Substitutions in a minibinder against a HupH C-terminal domain protein

A tyrosine on a target loop meets three helices of the starting minibinder, at a site that also includes hydrophobic strand residues and several acidic side chains. The target is a HupH hydrogenase expression protein C-terminal domain-containing protein from Betaproteobacteria. All structures and binding effects described here are computed, not measured.

Target sequence: MTEFPIPVVGLGPGSQGGDEGLELIGSPGEMAVFAPPRVSDNASAAVRAAALEELLALRDAMRATDFARGLTRDMRGLTPAVRALVNEALGEGEVAITVQGPGRLRVQETVFAGVWRVLRDATDGQPAVDRVEAGAMPAAVIDAARAGTVRQATALAQPAGVMNAPAILAELNEHAATRLPHAPAHIVNLTLLPVTPEDLAWLGDCLGFGAVAILSRGYGNCRITSTGLRDTWWVQYFNSTDKLILNTLEVTRVPDVAPAAEEDYLDSIERLGEWIDALREEQ

Starting binder sequence: MSRNEETFLIMLLILTFQGKIDENGKKVIEAPEEYYDDLKKLAKKDPKFVVKLKPMSEEEREEFRKQLKKVISFFLSDGEEVSLKEFLKRLR

Structure prediction before any mutation:
């Protein structure tokens, strides 16, 4: 069978909310019970107060900034204890992103949709990154996906069994080359096309792997991998038992399934405020 | 609209309508009469989507049902089948 080496990015539900890794926490047809975010009680009162202050500042900045522009808050100025507590409170949500390259940029959506933790280890010439961003998708992810891409993928030699993939590659190349800013996605639905395993392998070889891998978890998993062709992504949808349901190639800035929706982000502002209020009442 | 609800509509677009965009930039879901009301209610949650009624031949309706079932199966265990109305009650 054709292997498409999409790295499985990171762990799913971490500490505080939503799904844990057990698929059947509730009855069939129900979501896992979502627990609100929590903050460890073993932190000093001063550390807790500083963490709450930072969470409040984040919420206020989100209210003051429109979704399309987004915001960034540098976490490196916090002490390690305060930063750890803020990160624990924000938790881990549905979308995780890994970027190949020095320092290995990692992006984790928090339990608040549209609020992202962005981390990169220090490298020669580049300081470490530790920040929180709010918005649809951190720009660094899009920039990394585009870095070093070609505007036309070269067709490799065609082994036996390659039948429909050359036409598909030509279609992808045409759309990648002519795409205008804000153009709607062009989607090739490989599931509906008569493609052989050799076709899929050949497409993978011609397109190559890009730097970005995105995993979006919900009822099923959506795996999204950037390619070496500009603005071109492999997008695969797996159900809860890892059966591939839909296999696509998309020419777009970022696949529509990955960014946070504005409605969810606005709800996050409200939920973050409620969470902060609850934490203040505890102590 | 939840990410699961958005993913449902996006997958349905891919399998049935292939990225049709109206003059306002909205993603158009063309639905046969039997599914129109339910899909319209869901799509109203997000201004990026619009559902339009499309008269379809019986063959077209059968193909739509087949693709809709496939999208729904993304969210279900293997072998489970539910109506669109029942499915949407589960989808947040």
């Amino acid at each position: 069978m054709t292997e498409f080496p999409i790295p499985v990015v990171g762990l799913g539900p971490g500490s505080q909310g939503g799904d844990e890794g057990l698929e059947l926490i509730g009855s069939p047809g129900e979501m896992a019970v979502f627990a609100p975010p929590r903050v460890s009680d073993n932190a000093s009162a001063a550390v807790r107060a500083a963490a709450l202050e930072e969470l409040l500042a984040l919420r206020d900045a989100m209210r003051a900034t429109d979704f399309a522009r987004g915001l960034t808050r540098d976490m490196r100025g916090l002490t390690p204890a305060v930063r750890a507590l803020v990160n624990e409170a924000l938790g881990e949500g549905e979308v995780a992103i890994t970027v190949q390259g020095p320092g290995r940029l990692r992006v984790q959506e928090t339990v608040f949709a549209g609020v992202w933790r962005v981390l990169r280890d220090a490298t020669d010439g580049q300081p470490a990154v530790d920040r929180v961003e709010a918005g649809a998708m951190p720009a660094a992810v899009i920039d990394a996906a585009r870095a070093g891409t070609v505007r036309q993928a070269t067709a490799l030699a065609q082994p036996a069994g390659v039948m429909n993939a050359p036409a598909i590659l030509a279609e992808l190349n045409e759309h990648a080359a002519t795409r205008l800013p804000h153009a709607p996605a062009h989607i090739v639905n490989l599931t509906l096309l008569p493609v052989t395993p050799e076709d899929l392998a050949w497409l993978g070889d011609c397109l190559g792997f890009g730097a970005v891998a995105i995993l979006s978890r919900g009822y099923g998993n959506c795996r999204i991998t950037s390619t070496g062709l500009r603005d071109t992504w492999w997008v695969q949808y797996f159900n809860s038992t890892d059966k591939l349901i839909l296999n696509t190639l998309e020419v777009t800035r970022v696949p529509d399934v990955a960014p946070a929706a504005e409605e969810d982000y606005l709800d996050s502002i409200e939920r973050l405020g409620e969470w902060i209020d609850a934490l203040r009442e505890e102590q | 609209m939840s990410r699961n609800e958005e993913t449902f509509l996006i997958m349905l677009l891919i399998l049935t309508f292939q990225g049709k965009i109206d003059e306002n930039g909205k993603k158009v879901i063309e639905a046969p009469e039997e599914y129109y009301d339910d899909l319209k209610k869901l799509a109203k949650k997000d201004p990026k989507f619009v559902v339009k009624l499309k008269p379809m031949s019986e063959e077209e309706r059968e193909e739509f049902r087949k693709q809709l079932k496939k999208v729904i199966s993304f969210f279900l265990s293997d072998g489970e089948e539910v109506s669109l109305k029942e499915f949407l009650k589960r989808l947040r």

Each mutant is made from and compared with the reference, the best design so far, which is initially this 92-residue binder. Substitutions always refer to the binder.

The M1K+K27H mutant is predicted to be strongly detrimental. In the reference, the backbone of binder M1 hydrogen-bonds to target E263, and binder K27 forms a salt bridge with target D256. Histidine, shorter and mostly neutral, would probably sustain that bridge poorly. However, the mutant cannot be placed reliably on the target, and neither substitution can be blamed individually.

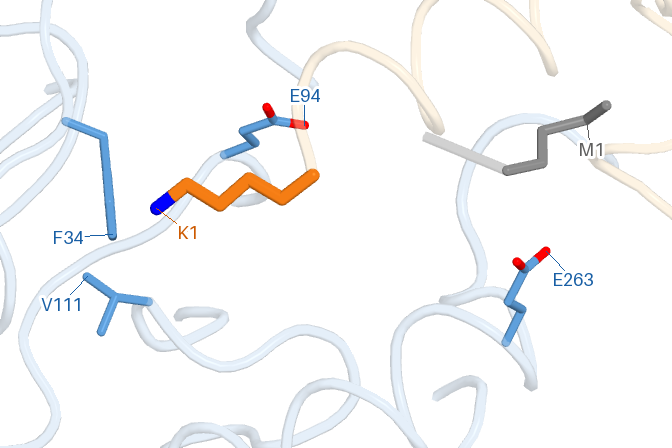
M1K overlaid on the reference pose near target E94 and E263, with the old side chain gray, the new one orange and target residues blue. Here and below, any dashes link polar atoms that lie close in one sampled model; a bond that most other predictions lack is treated as absent in the text.

Should the binder carry E6R, its predicted affinity rises sharply. The glutamate, in the first helix, only grazes target D256 and A261, whereas arginine hydrogen-bonds to the backbone of target D256 and P259. Binder F74 also gains a main-chain hydrogen bond with target G220. Removing a negative charge beside an acidic loop plausibly contributes to the gain. This mutant becomes the reference.

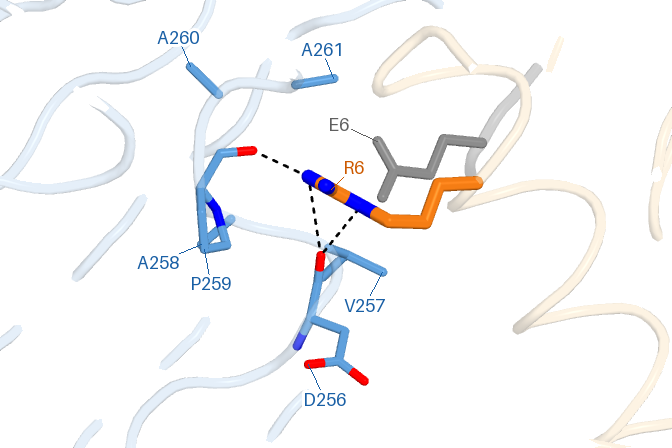
E6R beside the target loop from D256 to A261.

The S2T+R92H mutant looks neither better nor worse than the reference in the prediction. Near the binder's N-terminus, threonine rests against target E263 and D264, which serine hardly reaches. At the C-terminus, histidine gives up the arginine's salt bridge with target D267. The effects may cancel or may both be small, and the pair is not kept.

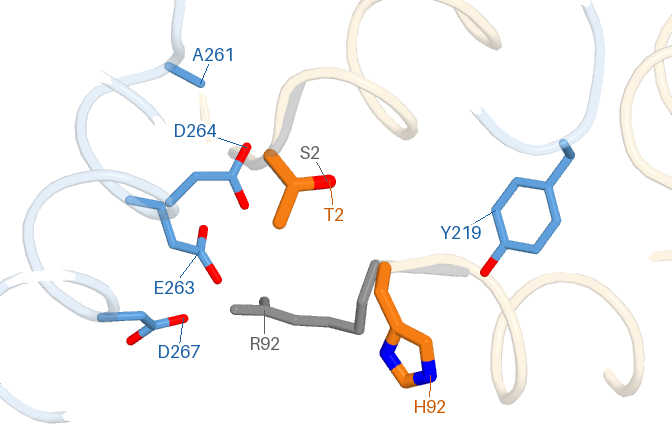
S2T+R92H with target Y219, E263, D264 and D267.

For L76Y, the computed effect is inconsequential. This binder loop position trades a hydrogen bond from its backbone to target S240 for packing against target Y219, the loop tyrosine, while binder D78 loses contact with target T241. The larger ring seems only to redistribute contacts, and the reference stands.

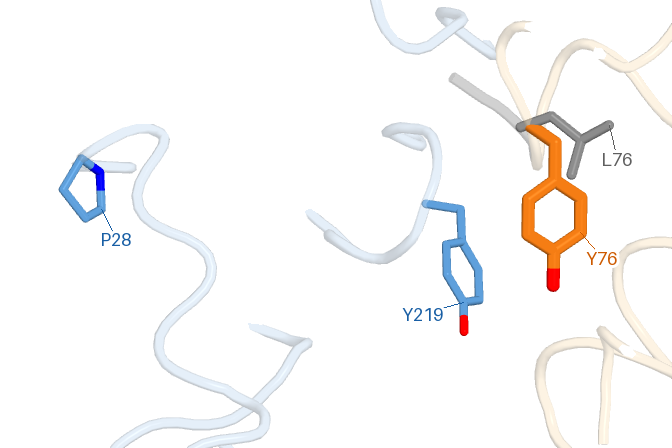
L76Y with target P28 and Y219.

With N4Y, affinity is expected to fall. The first-helix asparagine lies against target Y219; tyrosine keeps that contact and adds packing and a hydrogen bond with target E94. Elsewhere, binder I21 and F74 lose contact with target P184 and I245, respectively, suggesting that accommodating the ring costs more than it gains. The substitution is dropped.

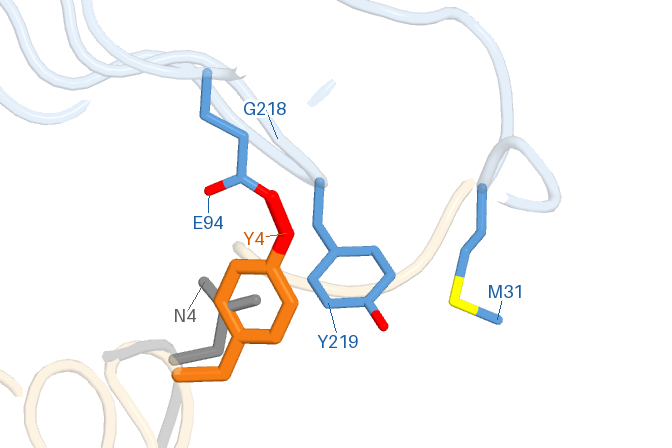
N4Y with target E94, G218 and Y219.

The S2T+F17N mutant is modelled as a better binder than the reference. Threonine again settles against target E263 and D264. In the first helix, binder F17 leans on target L192, whereas asparagine has no lasting partner. The contacts do not readily explain the gain, since S2T also occurs in the earlier neutral pair. Both substitutions are carried forward.

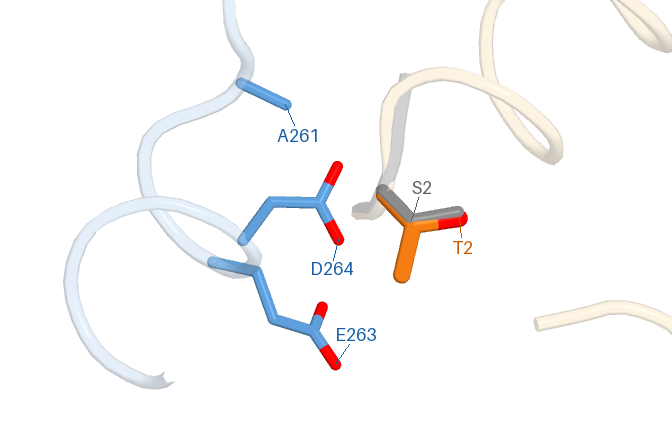
S2T with target A261, E263 and D264.

R6K is predicted to be inconsequential. Lysine lies against target D256 without the arginine's hydrogen bonds to the loop backbone, and binder R3 exchanges its bond to the target P259 backbone for contact with target V257. Those bonds therefore appear dispensable, at least while position 6 stays positive. The reference keeps arginine.

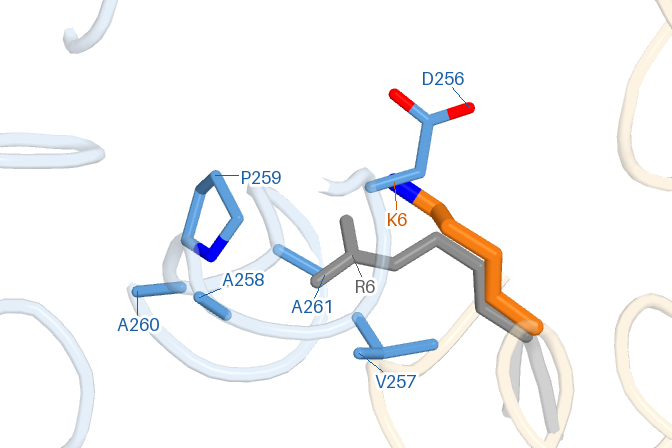
R6K with target D256, V257 and P259.

Should the binder carry R3F, its computed affinity falls steeply. This first-helix arginine forms salt bridges with target E94 and E109 and hydrogen-bonds to the target P259 backbone, while its own backbone bonds to target D264. Phenylalanine merely rests against target E94, S216 and G218. The binder shifts, and its M1 and T2 lose their contacts. Lost charge pairing is the likely cause, and a new bridge from binder R6 to target D264 does not rescue the mutant.

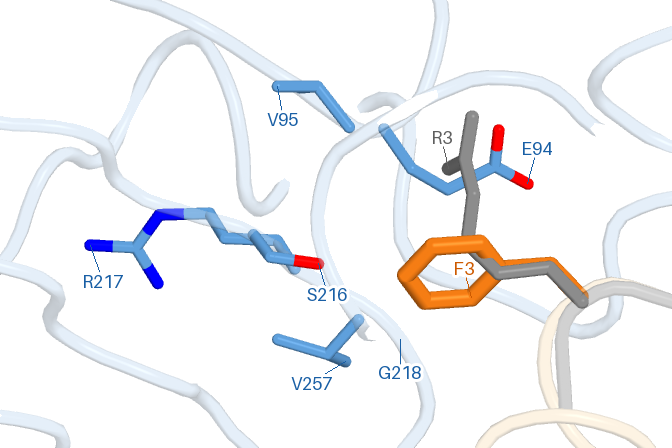
R3F near target E94, S216 and G218, with the old binder overlaid on the new pose.

The I10N mutant looks about equal to the reference in predicted binding. The first-helix isoleucine covers target D256 and V257, while asparagine only brushes D256. Binder R6 gains packing on that aspartate, and binder R3 moves its hydrogen bond from the backbone of target P259 to that of A258. A hydrophobic side chain seems optional here, although isoleucine stays.

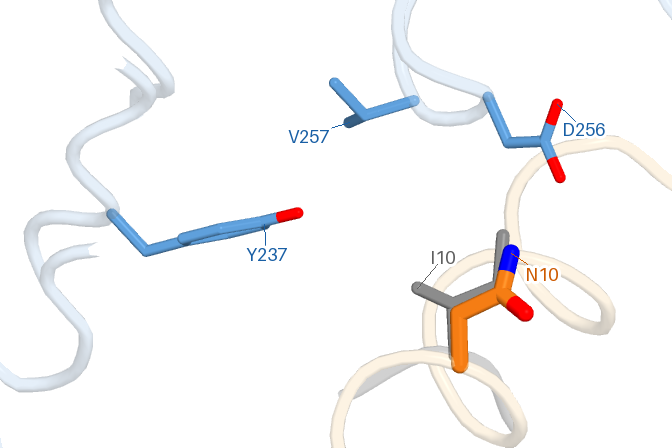
I10N with target Y237, D256 and V257.

For R3V+F75K, the computed verdict is strongly detrimental. Valine cannot bridge to target E94 and E109. In the third helix, lysine preserves the phenylalanine's contact with target Y219 and adds a hydrogen bond to the target G218 backbone, but binder K70, F74 and D78 lose interactions with target I245, G220 and T241, respectively. The result agrees with R3F, though F75K may share responsibility. Neither substitution is kept.

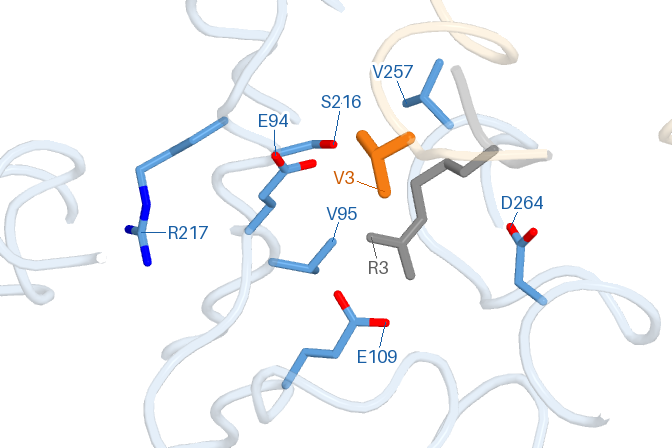
R3V with target E94, E109, V257 and D264.

With N4R+R6A, affinity is expected to hold steady. Arginine at position 4 stays against target Y219 and adds a salt bridge with target E94, while alanine at position 6 lets go of the target loop. The new bridge may offset that loss, or the benefit of E6R may come mostly from removing glutamate. The reference is unchanged.

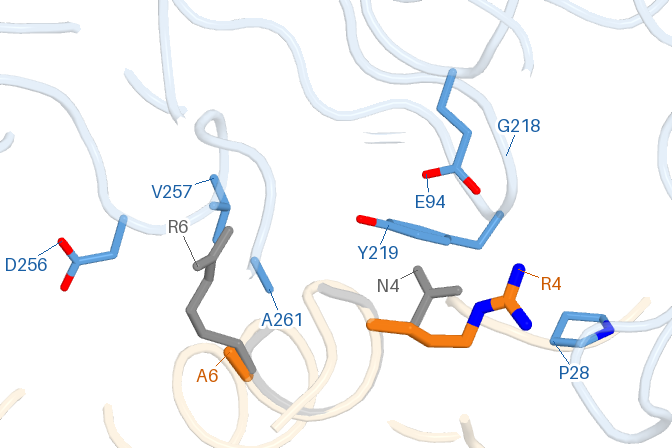
N4R+R6A with target E94, Y219 and D256.

The L13W+Q18N mutant looks like a better binder in the model. Leucine in the first helix makes no persistent contact, whereas the larger tryptophan reaches target I187 on a strand. In the following binder loop, asparagine fits against target L192, which glutamine only skims. Binder T7 loses contact with target V257. Better coverage of this hydrophobic patch may explain the gain, which cannot be assigned to either substitution alone. Both enter the reference.

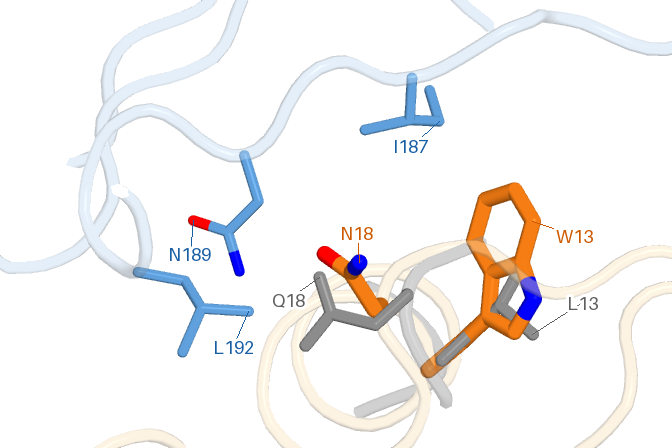
L13W+Q18N with target I187, N189 and L192.

R92E is computed to be inconsequential. In the current reference, the terminal arginine forms salt bridges with target E263, D264 and D267, and glutamate retains no stable contact. Such bridges may be worth little at a chain end, where mobility and water tend to weaken them. Arginine remains.

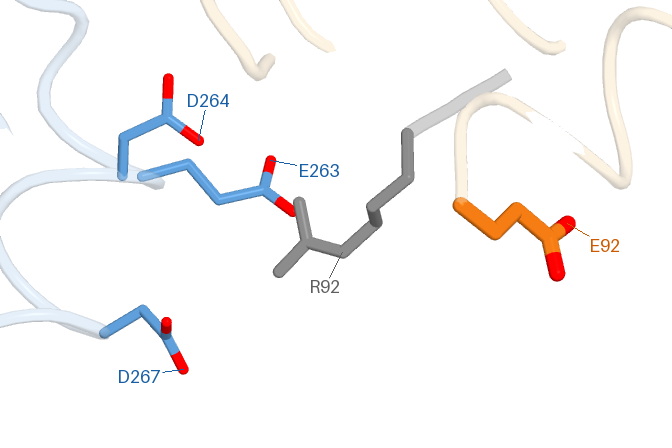
R92E with target E263, D264 and D267.

Should the binder carry R3I, its predicted affinity falls. Isoleucine touches target E94 but cannot pair with its charge or that of target E109, and binder M1 and T2 again leave the target's acidic helix. New contacts from binder N4, R6 and T7 to target Y219, D264 and Y237 apparently fail to compensate, so the reference stands.

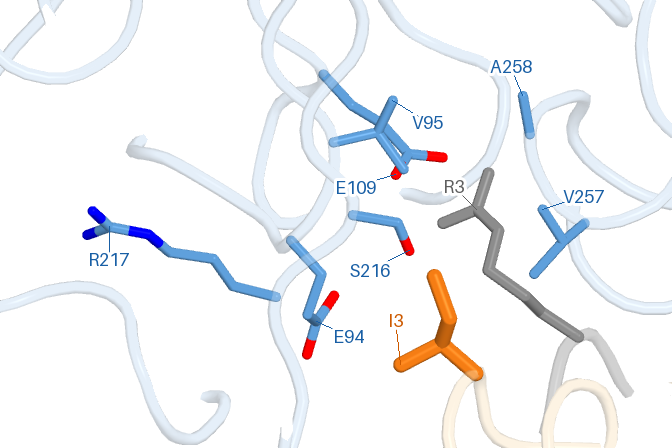
R3I with target E94, V95 and E109.

The R3N+K70I mutant is modelled as a worse binder than the reference. Asparagine hydrogen-bonds to target E94, but the salt bridges disappear, the binder moves and its N-terminal contacts are lost. In the third helix, isoleucine scarcely reaches target I245, on which lysine rests. A neutral polar group seems a poor replacement for arginine, although K70I may contribute. The pair is set aside.

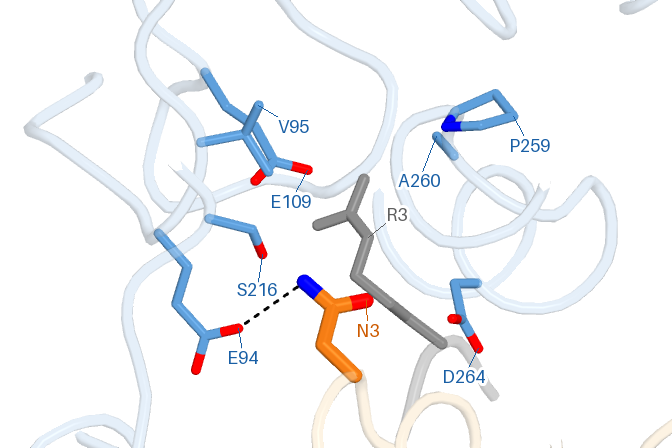
R3N with target E94, E109 and D264.

For F74Y, the predicted effect is inconsequential. From the third helix, either ring sits against target G220, N221, Y237, F238 and I245, and the main-chain bond to G220 persists. Binder R92 loses its bridge to target D264. The added hydroxyl appears tolerated without benefit, and phenylalanine stays.

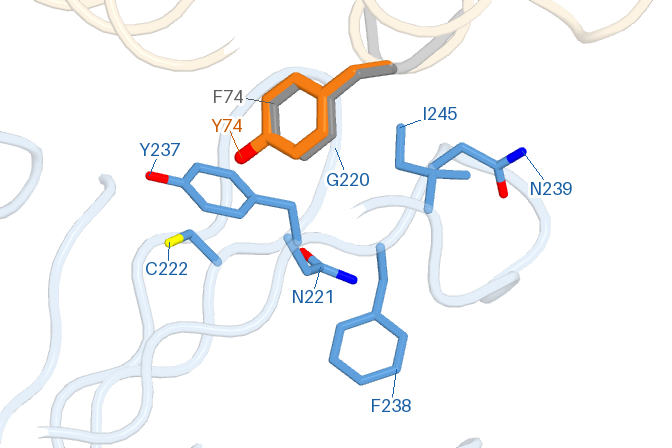
F74Y with target G220, N221, Y237, F238 and I245.

The best design carries S2T+E6R+L13W+F17N+Q18N. It is predicted to bind far better than the starting binder, with a confidently modelled interface.

Final binder sequence: MTRNERTFLIMLWILTNNGKIDENGKKVIEAPEEYYDDLKKLAKKDPKFVVKLKPMSEEEREEFRKQLKKVISFFLSDGEEVSLKEFLKRLR

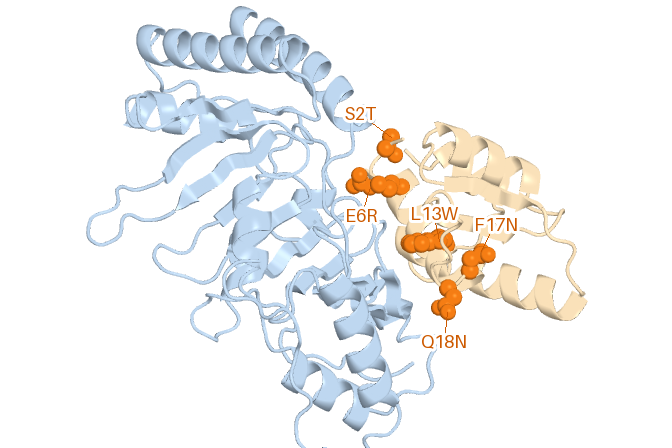
The final complex, with the target pale blue, the binder pale orange and side chains that differ from the start as orange spheres.

The predictions favor a first helix that offers positive charge to the target's acidic surface. The clearest preference is arginine at binder position 3, paired with target E94 and E109, as every mutant replacing it fares worse. Position 6 accepts arginine or lysine beside target D256. Binder T2 with N17, and W13 with N18, are favored as pairs, the latter placing a large aromatic and a short amide against target I187 and L192.

The modelled packing also rests on hydrophobic binder M11, I14 and L15 around target L246, none varied here, and on phenylalanine or tyrosine at position 74. Binder positions 10, 76 and 92 tolerate the changes tried. The predictions argue against an uncharged residue at position 3, glutamate at 6, tyrosine at 4 and the M1K+K27H combination.